Student: The target is a response regulatory domain-containing protein: MPKILLVGQDVRLLGTRAAVLRKTRAQVNYCLGSQAVGRVKSERPDLVVLCHSLLEGEAESIADDIRKCCKTTKVLMVLSEAGTEFPLQDGKFDAICLSRPDRLIACAKGLLGGPLPHCVQGMKGNGEATLAP

The starting nanobody, numbered sequentially along its chain, is: QVQLVEYGGGSVQAGGYLRLSCVASGSIYDFYLMGWYRQAPGKERELVASILGEGHTKYADSVKGRFTISRDNAKNTVYLQMNSLKPEDTAVYYCAANVNGLLNNKYWGQGTQVTVSS

Here is the predicted structure of the unmutated complex.
Amino acid sequence: MPKILLVGQDVRLLGTRAAVLRKTRAQVNYCLGSQAVGRVKSERPDLVVLCHSLLEGEAESIADDIRKCCKTTKVLMVLSEAGTEFPLQDGKFDAICLSRPDRLIACAKGLLGGPLPHCVQGMKGNGEATLAP
Amino acid sequence: QVQLVEYGGGSVQAGGYLRLSCVASGSIYDFYLMGWYRQAPGKERELVASILGEGHTKYADSVKGRFTISRDNAKNTVYLQMNSLKPEDTAVYYCAANVNGLLNNKYWGQGTQVTVSS
Repeated sequence: MPKILLVGQDVRLLGTRAAVLRKTRAQVNYCLGSQAVGRVKSERPDLVVLCHSLLEGEAESIADDIRKCCKTTKVLMVLSEAGTEFPLQDGKFDAICLSRPDRLIACAKGLLGGPLPHCVQGMKGNGEATLAP
Repeated sequence: QVQLVEYGGGSVQAGGYLRLSCVASGSIYDFYLMGWYRQAPGKERELVASILGEGHTKYADSVKGRFTISRDNAKNTVYLQMNSLKPEDTAVYYCAANVNGLLNNKYWGQGTQVTVSS
């Protein structure tokens, strides 16, 4: 059974998002930002979900620390819906999405799951789309 | 199979404009993140602009105010309007798309040449 650790600063929002993420059939726990790295080391989740309620720079710092200690743990950054722009930083996160339940579930399943639903094995063609970088 | 096909590349004088488009086909995937990258000779491929399904955007600093990314979700098409073109914008431009925001599952087009003469 996949394990998800959900990390944020707002306890009510964490509870709501945990209920959404449980639709992936994962075991979902949550904690505050200050507890995240210790919990990742002890619990070894398959996926860490970093909420937009974290302090400025905190999500990036947690992601960096995870990459150092726990290379198989996937990291999803949940973006704020405010504004018209979003940050994108290569190498820190495995996925990004807005907080809508359908997007959150789809991203989490994609990071926890097996092959993509279609075309994983048939990526060659005249347009030469590729799955990997 | 997934195919990304770029259109609209070509040659233009400095100060001119071009509009690129990229059509994603053969896909049952939700291409939530789409974008444009470019690679000049002897340089690494770099992000130009990207756009989420909801319309949120990210631009490289070097193109802000001159380039505009947009998308038509019904047609699985992403556009790049390039205004006030400079010789340093000369590169092969690549369309890219990611399924469900998965940053490590990126599909690439074959690229289209943009040449800006002084």

All structures and binding changes here are computational predictions, not measurements.

What happens with K to F at position 58 and N to Y at position 100 of the binder?

Tutor: The pair is predicted to strengthen binding, so this variant becomes the parent. In CDR2, F58 keeps the lysine's contact with target F86 and adds L88. In CDR3, N100 only grazes the target, whereas Y100 rests against target A106, L116 and P117 and hydrogen-bonds to the P117 backbone. Both rings plausibly bury nonpolar surface, but neither can be credited alone.

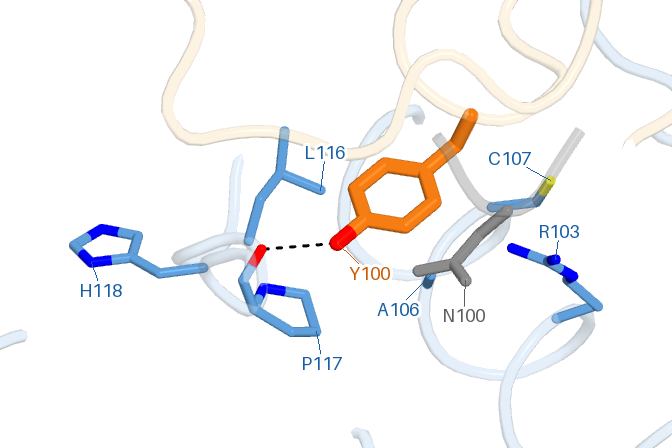
N to Y at position 100, with the old side chain gray, the new one orange, and target residues including A106, L116 and P117 blue. Here and below, any dashes link polar atoms that lie close in one sampled model; the text goes by what most predictions agree on, which may be fewer bonds.

Student: What about H to Y at position 56 with L to R at position 102?

Tutor: Predicted binding weakens sharply. Y56 gains contact with target L79 and F86, while R102 trades leucine's packing against target C107, G110 and L111 for a hydrogen bond to the G110 backbone. The binder shifts, and CDR1 loses contacts with target L116, H118 and C119, which may account for the cost.

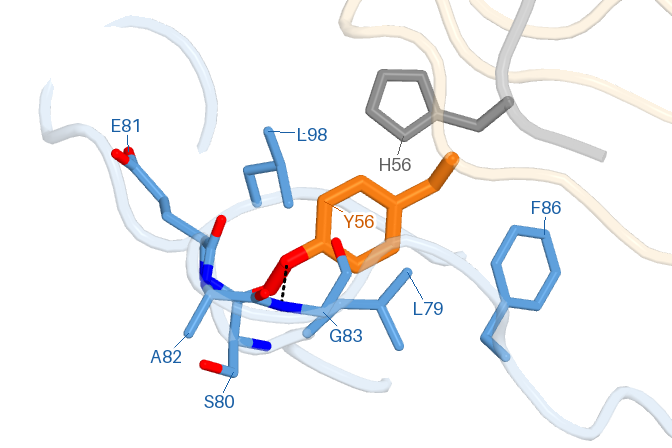
H to Y at position 56, near target L79, G83, F86 and L98.

Student: And V to I at position 99 with L to R at position 102?

Tutor: This is also expected to weaken binding greatly. In the parent, V99 only brushes target L116, while L102 lies against target C107, G110 and L111. The variant has no reliable pose, so its contacts cannot explain the loss.

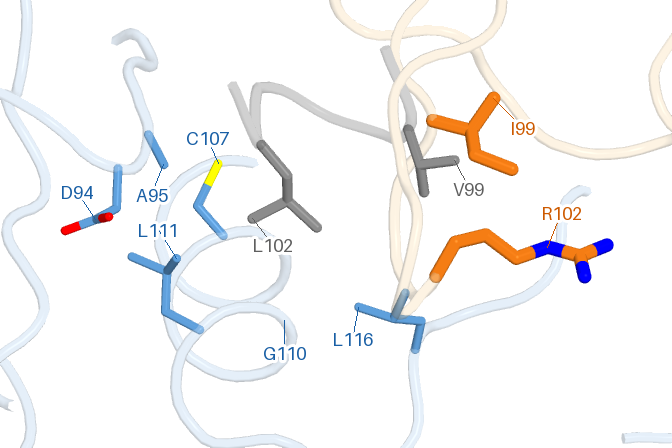
V to I at position 99 and L to R at position 102, laid onto the parent's pose near target C107, L111 and L116.

Student: How do Y to D at position 100 and G to F at position 101 fare?

Tutor: They weaken modelled binding. D100 gives up the tyrosine's packing and hydrogen bond. F101 reaches a nonpolar patch including target C107, L111 and L116, but glycine's backbone hydrogen bond to target I96 disappears, as do CDR1 contacts. The new packing apparently cannot repay those losses.

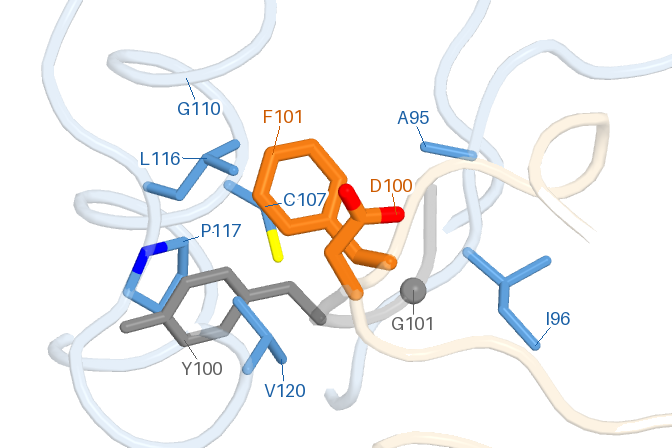
Y to D at position 100 and G to F at position 101, near target I96, C107 and L116.

Student: Suppose we take Y to Q at position 100 and L to Q at position 102.

Tutor: Binding is predicted to be much weaker. Polar amides replace two side chains that cover the target surface around A106, L111 and L116. Lost hydrophobic burial is a reasonable guess, though the variant cannot be placed with confidence.

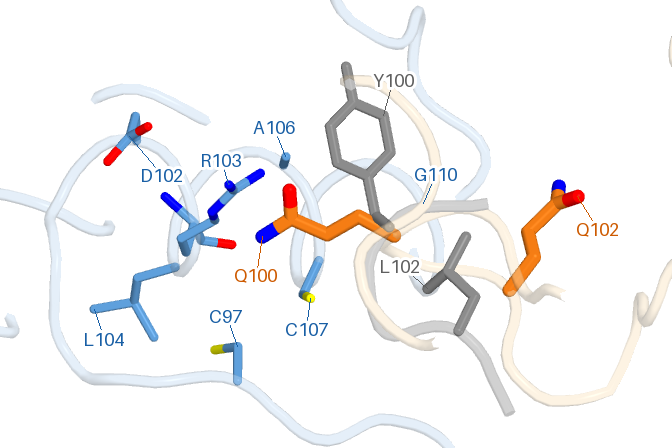
Y to Q at position 100 and L to Q at position 102, laid onto the parent's pose near target A106, C107 and G110.

Student: What of H to Y at position 56, N to S at position 98 and L to R at position 102?

Tutor: Together they greatly weaken predicted binding. The parent's H56 and L102 both touch the target, whereas its N98 makes no lasting contact. No dependable pose emerges, leaving the cause unresolved.

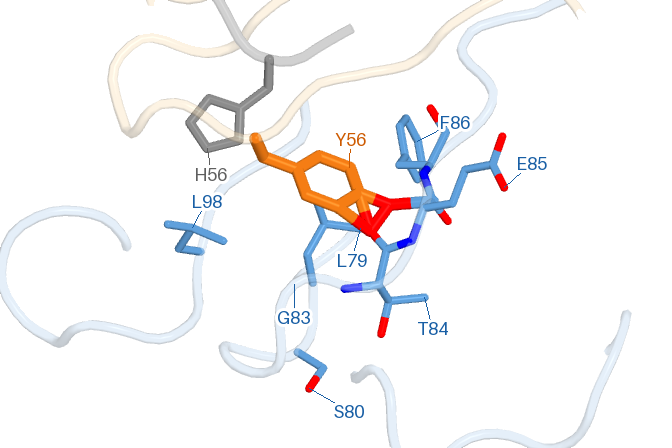
H to Y at position 56, with target L79, T84, F86 and L98.

Student: What do T to I at position 57 and F to L at position 58 do?

Tutor: Predicted binding is essentially unchanged, and the parent stays. I57 keeps the backbone hydrogen bond to target T84, which needs no particular side chain. L58 meets target F86 and L88 as phenylalanine does, suggesting that an aliphatic group can serve here too.

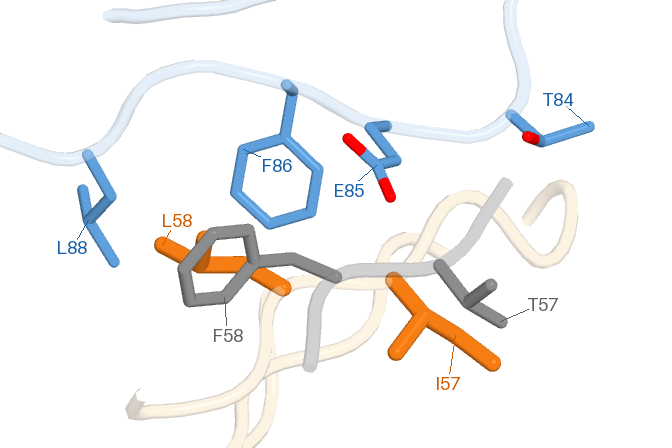
T to I at position 57 and F to L at position 58, beside target T84, F86 and L88.

Student: How about I to S at position 28, Y to S at position 29 and L to I at position 102?

Tutor: These are predicted to weaken binding. The serines largely release CDR1's hold on target L116 through C119. I102 touches target G110 but misses C107 and L111, and binder Y100 loses its hydrogen bond. Any of these losses could contribute.

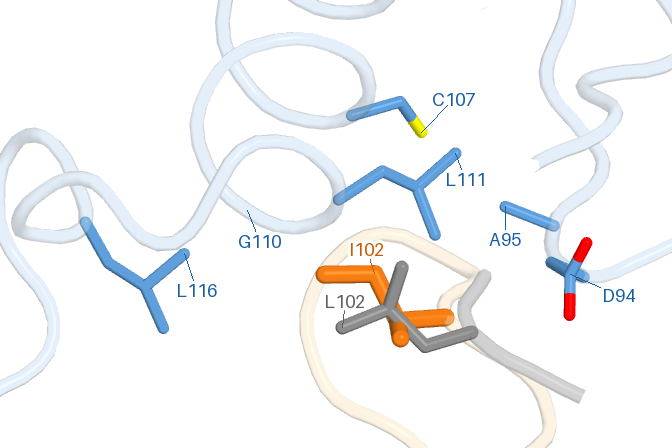
L to I at position 102, near target C107, G110 and L111.

Student: And Y to L at position 29, L to I at position 52 and F to I at position 58?

Tutor: Computed binding weakens substantially. L29 meets target V120 in place of L116, P117 and H118. Both isoleucines touch target F86, but position 58 loses target L88. Binder E54 also loses its salt bridge to target R103 as the pose moves, so even hydrophobic swaps can disturb other contacts.

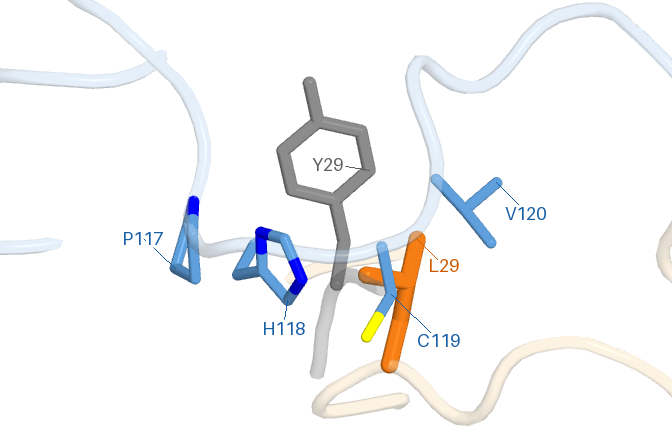
Y to L at position 29, with the parent laid onto the new pose near target P117, H118 and V120.

Student: What follows from Y to D at position 32 and L to Q at position 33?

Tutor: A large weakening of binding is predicted. The parent's Y32 lies against target C97 and R103 and hydrogen-bonds to the L98 backbone, while its L33 touches target I96. The variant's placement is uncertain, but a short acid and a polar amide probably cannot reproduce that packing.

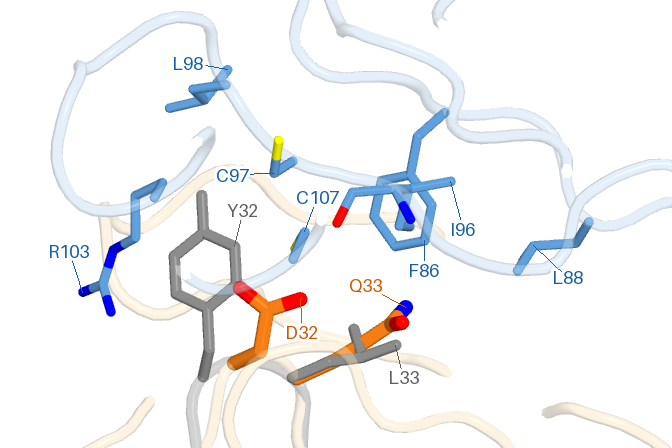
Y to D at position 32 and L to Q at position 33, laid onto the parent's pose near target I96, C97 and R103.

Student: What about Y to N at position 32 with Y to N at position 100?

Tutor: That pair weakens predicted binding. N32 touches and hydrogen-bonds to target R103 but loses C97 and L98, and N100 keeps only target A106. Both cover less surface than the rings, though their effects cannot be separated.

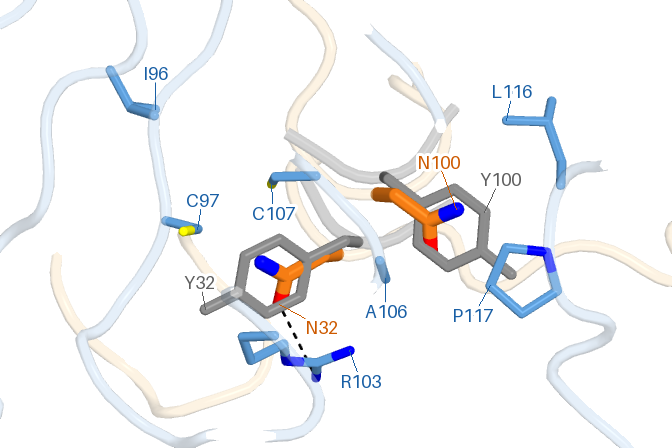
Y to N at positions 32 and 100, near target C97, R103 and A106.

Student: Consider Y to F at position 29, Y to F at position 100 and L to I at position 103.

Tutor: Binding is expected to weaken severely. F100 keeps its packing but lacks the hydroxyl that bonds to target P117, and F29 slides toward target V120. I103 retains leucine's contacts. Elsewhere, binder I28 loses target H118 and C119, and binder L102 loses target C107, so the cost may be spread across the interface.

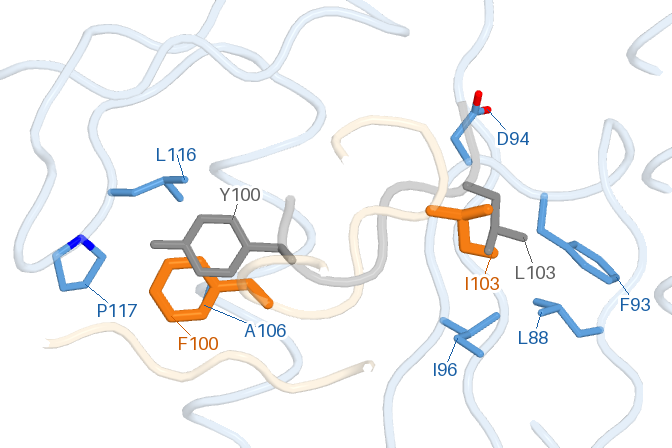
Y to F at position 100 and L to I at position 103, near target F93, I96 and P117.

Student: And L to Q at position 52 with L to V at position 103?

Tutor: The prediction is far weaker binding. The parent's L52 only skims the target, but its L103 lies along target F93 through I96, backbone bonded to D94. Valine may be too short there, although no trustworthy pose confirms this or clears the glutamine.

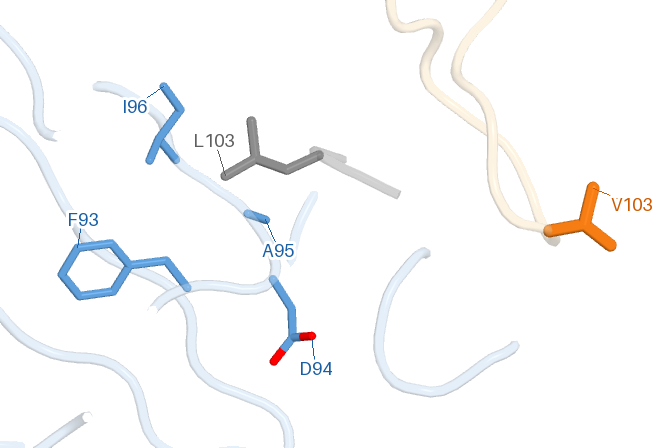
L to V at position 103, laid onto the parent's pose beside target F93, D94, A95 and I96.

Student: What happens with N to S at position 98, Y to N at position 100 and L to R at position 102?

Tutor: This combination is predicted to strengthen binding and becomes the parent. S98 makes no stable contact, N100 touches target C107, and R102 hydrogen-bonds to the target G110 backbone. The binder shifts: its I28 lets go, while its Y32, Y37 and L52 gain contacts with target C107, D90 and I96, respectively. The earlier R102 variants all carry Y100, so arginine may need a smaller neighbour, though no variant isolates that.

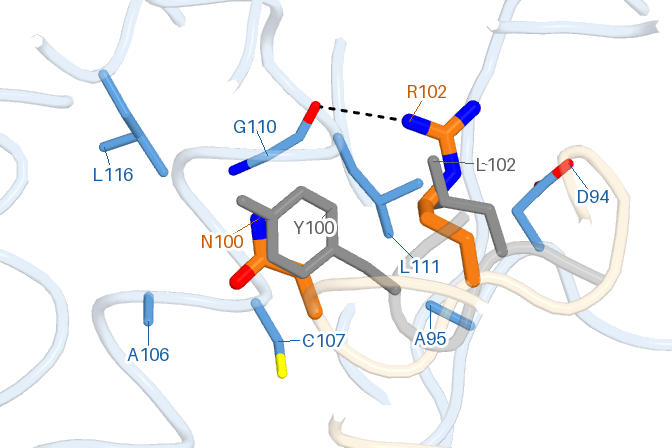
Y to N at position 100 and L to R at position 102, near target C107, G110 and L111.

Student: How do Y to W at position 29, Y to I at position 32 and N to T at position 105 fare?

Tutor: Modelled binding weakens greatly, with no credible pose. Of the replaced residues, only Y32 steadily contacts the target in the parent, so losing its ring and hydroxyl is the likeliest cause.

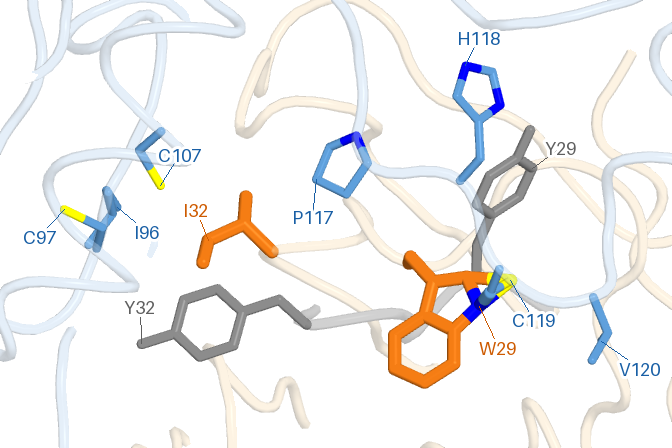
Y to W at position 29 and Y to I at position 32, near target C97, C107 and H118.

Student: What about Y to E at position 32 and N to F at position 100?

Tutor: These too are predicted to weaken binding sharply. F100 spreads over target A95, C107, G110, L111 and P117, but E32 merely grazes target I96, losing the tyrosine's contacts. Backbone hydrogen bonds to target T84 and I96 also vanish. The added burial seems insufficient to compensate.

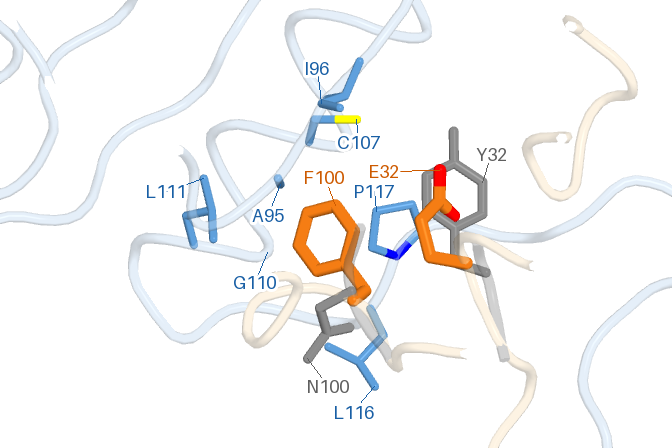
Y to E at position 32 and N to F at position 100, with the parent laid onto the new pose near target I96, C107 and L111.

Student: And Y to S at position 29 with H to Y at position 56?

Tutor: Predicted binding strengthens, making this the parent. Position 29 has no stable contact before or after. H56 bonds to the backbones of target E81 and G83, whereas Y56 bonds to that of T84 and lies against target L79 and L98. Binder T57 loses its backbone bond, and binder W108 gains target A132. The larger ring may suit those leucines, but Y56 also appears in two unsuccessful variants, so any benefit seems to depend on context.

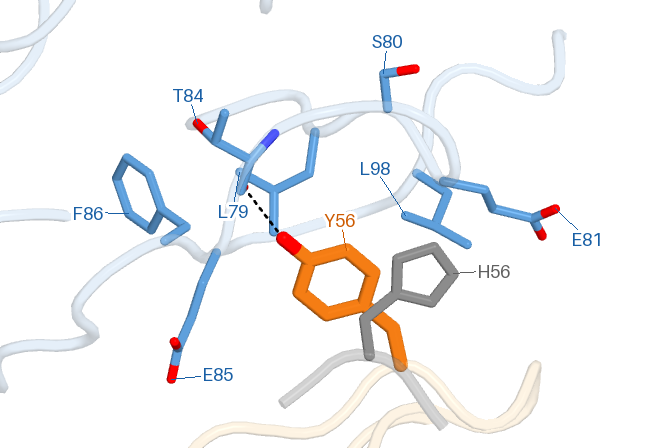
H to Y at position 56, beside target L79, T84 and L98.

Student: What do N to W at position 105 and K to A at position 106 do?

Tutor: They are expected to weaken binding greatly. W105 loses asparagine's contact with target L116, and binder A106 loses the backbone hydrogen bond to target A132. Alanine could make that bond too, so the loop has probably moved, consistent with binder N104 losing target D94.

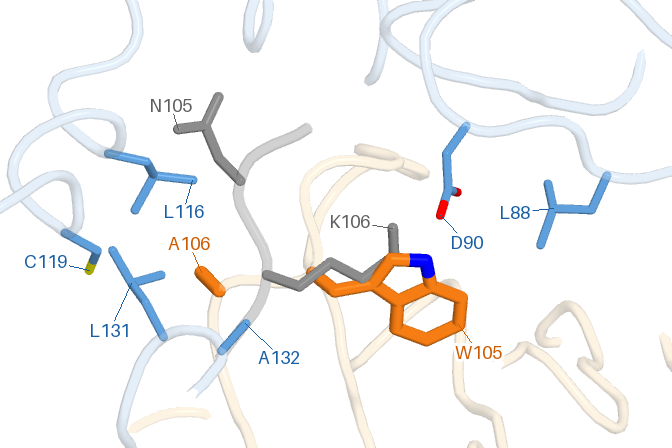
N to W at position 105 and K to A at position 106, near target L116, L131 and A132.

Student: Which design comes out best overall?

Tutor: The one carrying Y to S at position 29, H to Y at position 56, K to F at position 58, N to S at position 98 and L to R at position 102, with position 100 back to N. It has a confidently modelled interface and is predicted to bind far more strongly than the start: QVQLVEYGGGSVQAGGYLRLSCVASGSISDFYLMGWYRQAPGKERELVASILGEGYTFYADSVKGRFTISRDNAKNTVYLQMNSLKPEDTAVYYCAASVNGRLNNKYWGQGTQVTVSS

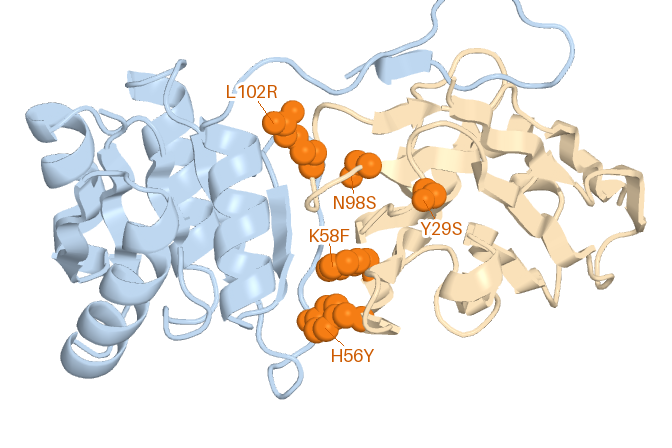
The final complex, with the target pale blue, the binder pale orange and side chains that differ from the start as orange spheres.

Student: So what does this target want from a binder?

Tutor: The predictions favor nonpolar cover for target L79, F86, L88, I96 and L98, supplied by binder L52, Y56, F58 and L103, with leucine apparently tolerated at 58. They favor tyrosine at binder position 32, which combines packing with a hydrogen bond; every variant replacing it fares worse, though always alongside other substitutions. Binder E54 and K64 add salt bridges to target R100 and E85.

They also favor backbone pairing from binder G101, L103, K106 and W108 to target I96, D94, A132 and T130, respectively. Binder positions 100 and 102 are best chosen together: tyrosine with leucine or, better alongside S98, asparagine with arginine. The changes to avoid are R102 beside Y100, a bulky residue at 101, beta-branched replacements for L103, and extra bulk that comes at the expense of backbone pairing.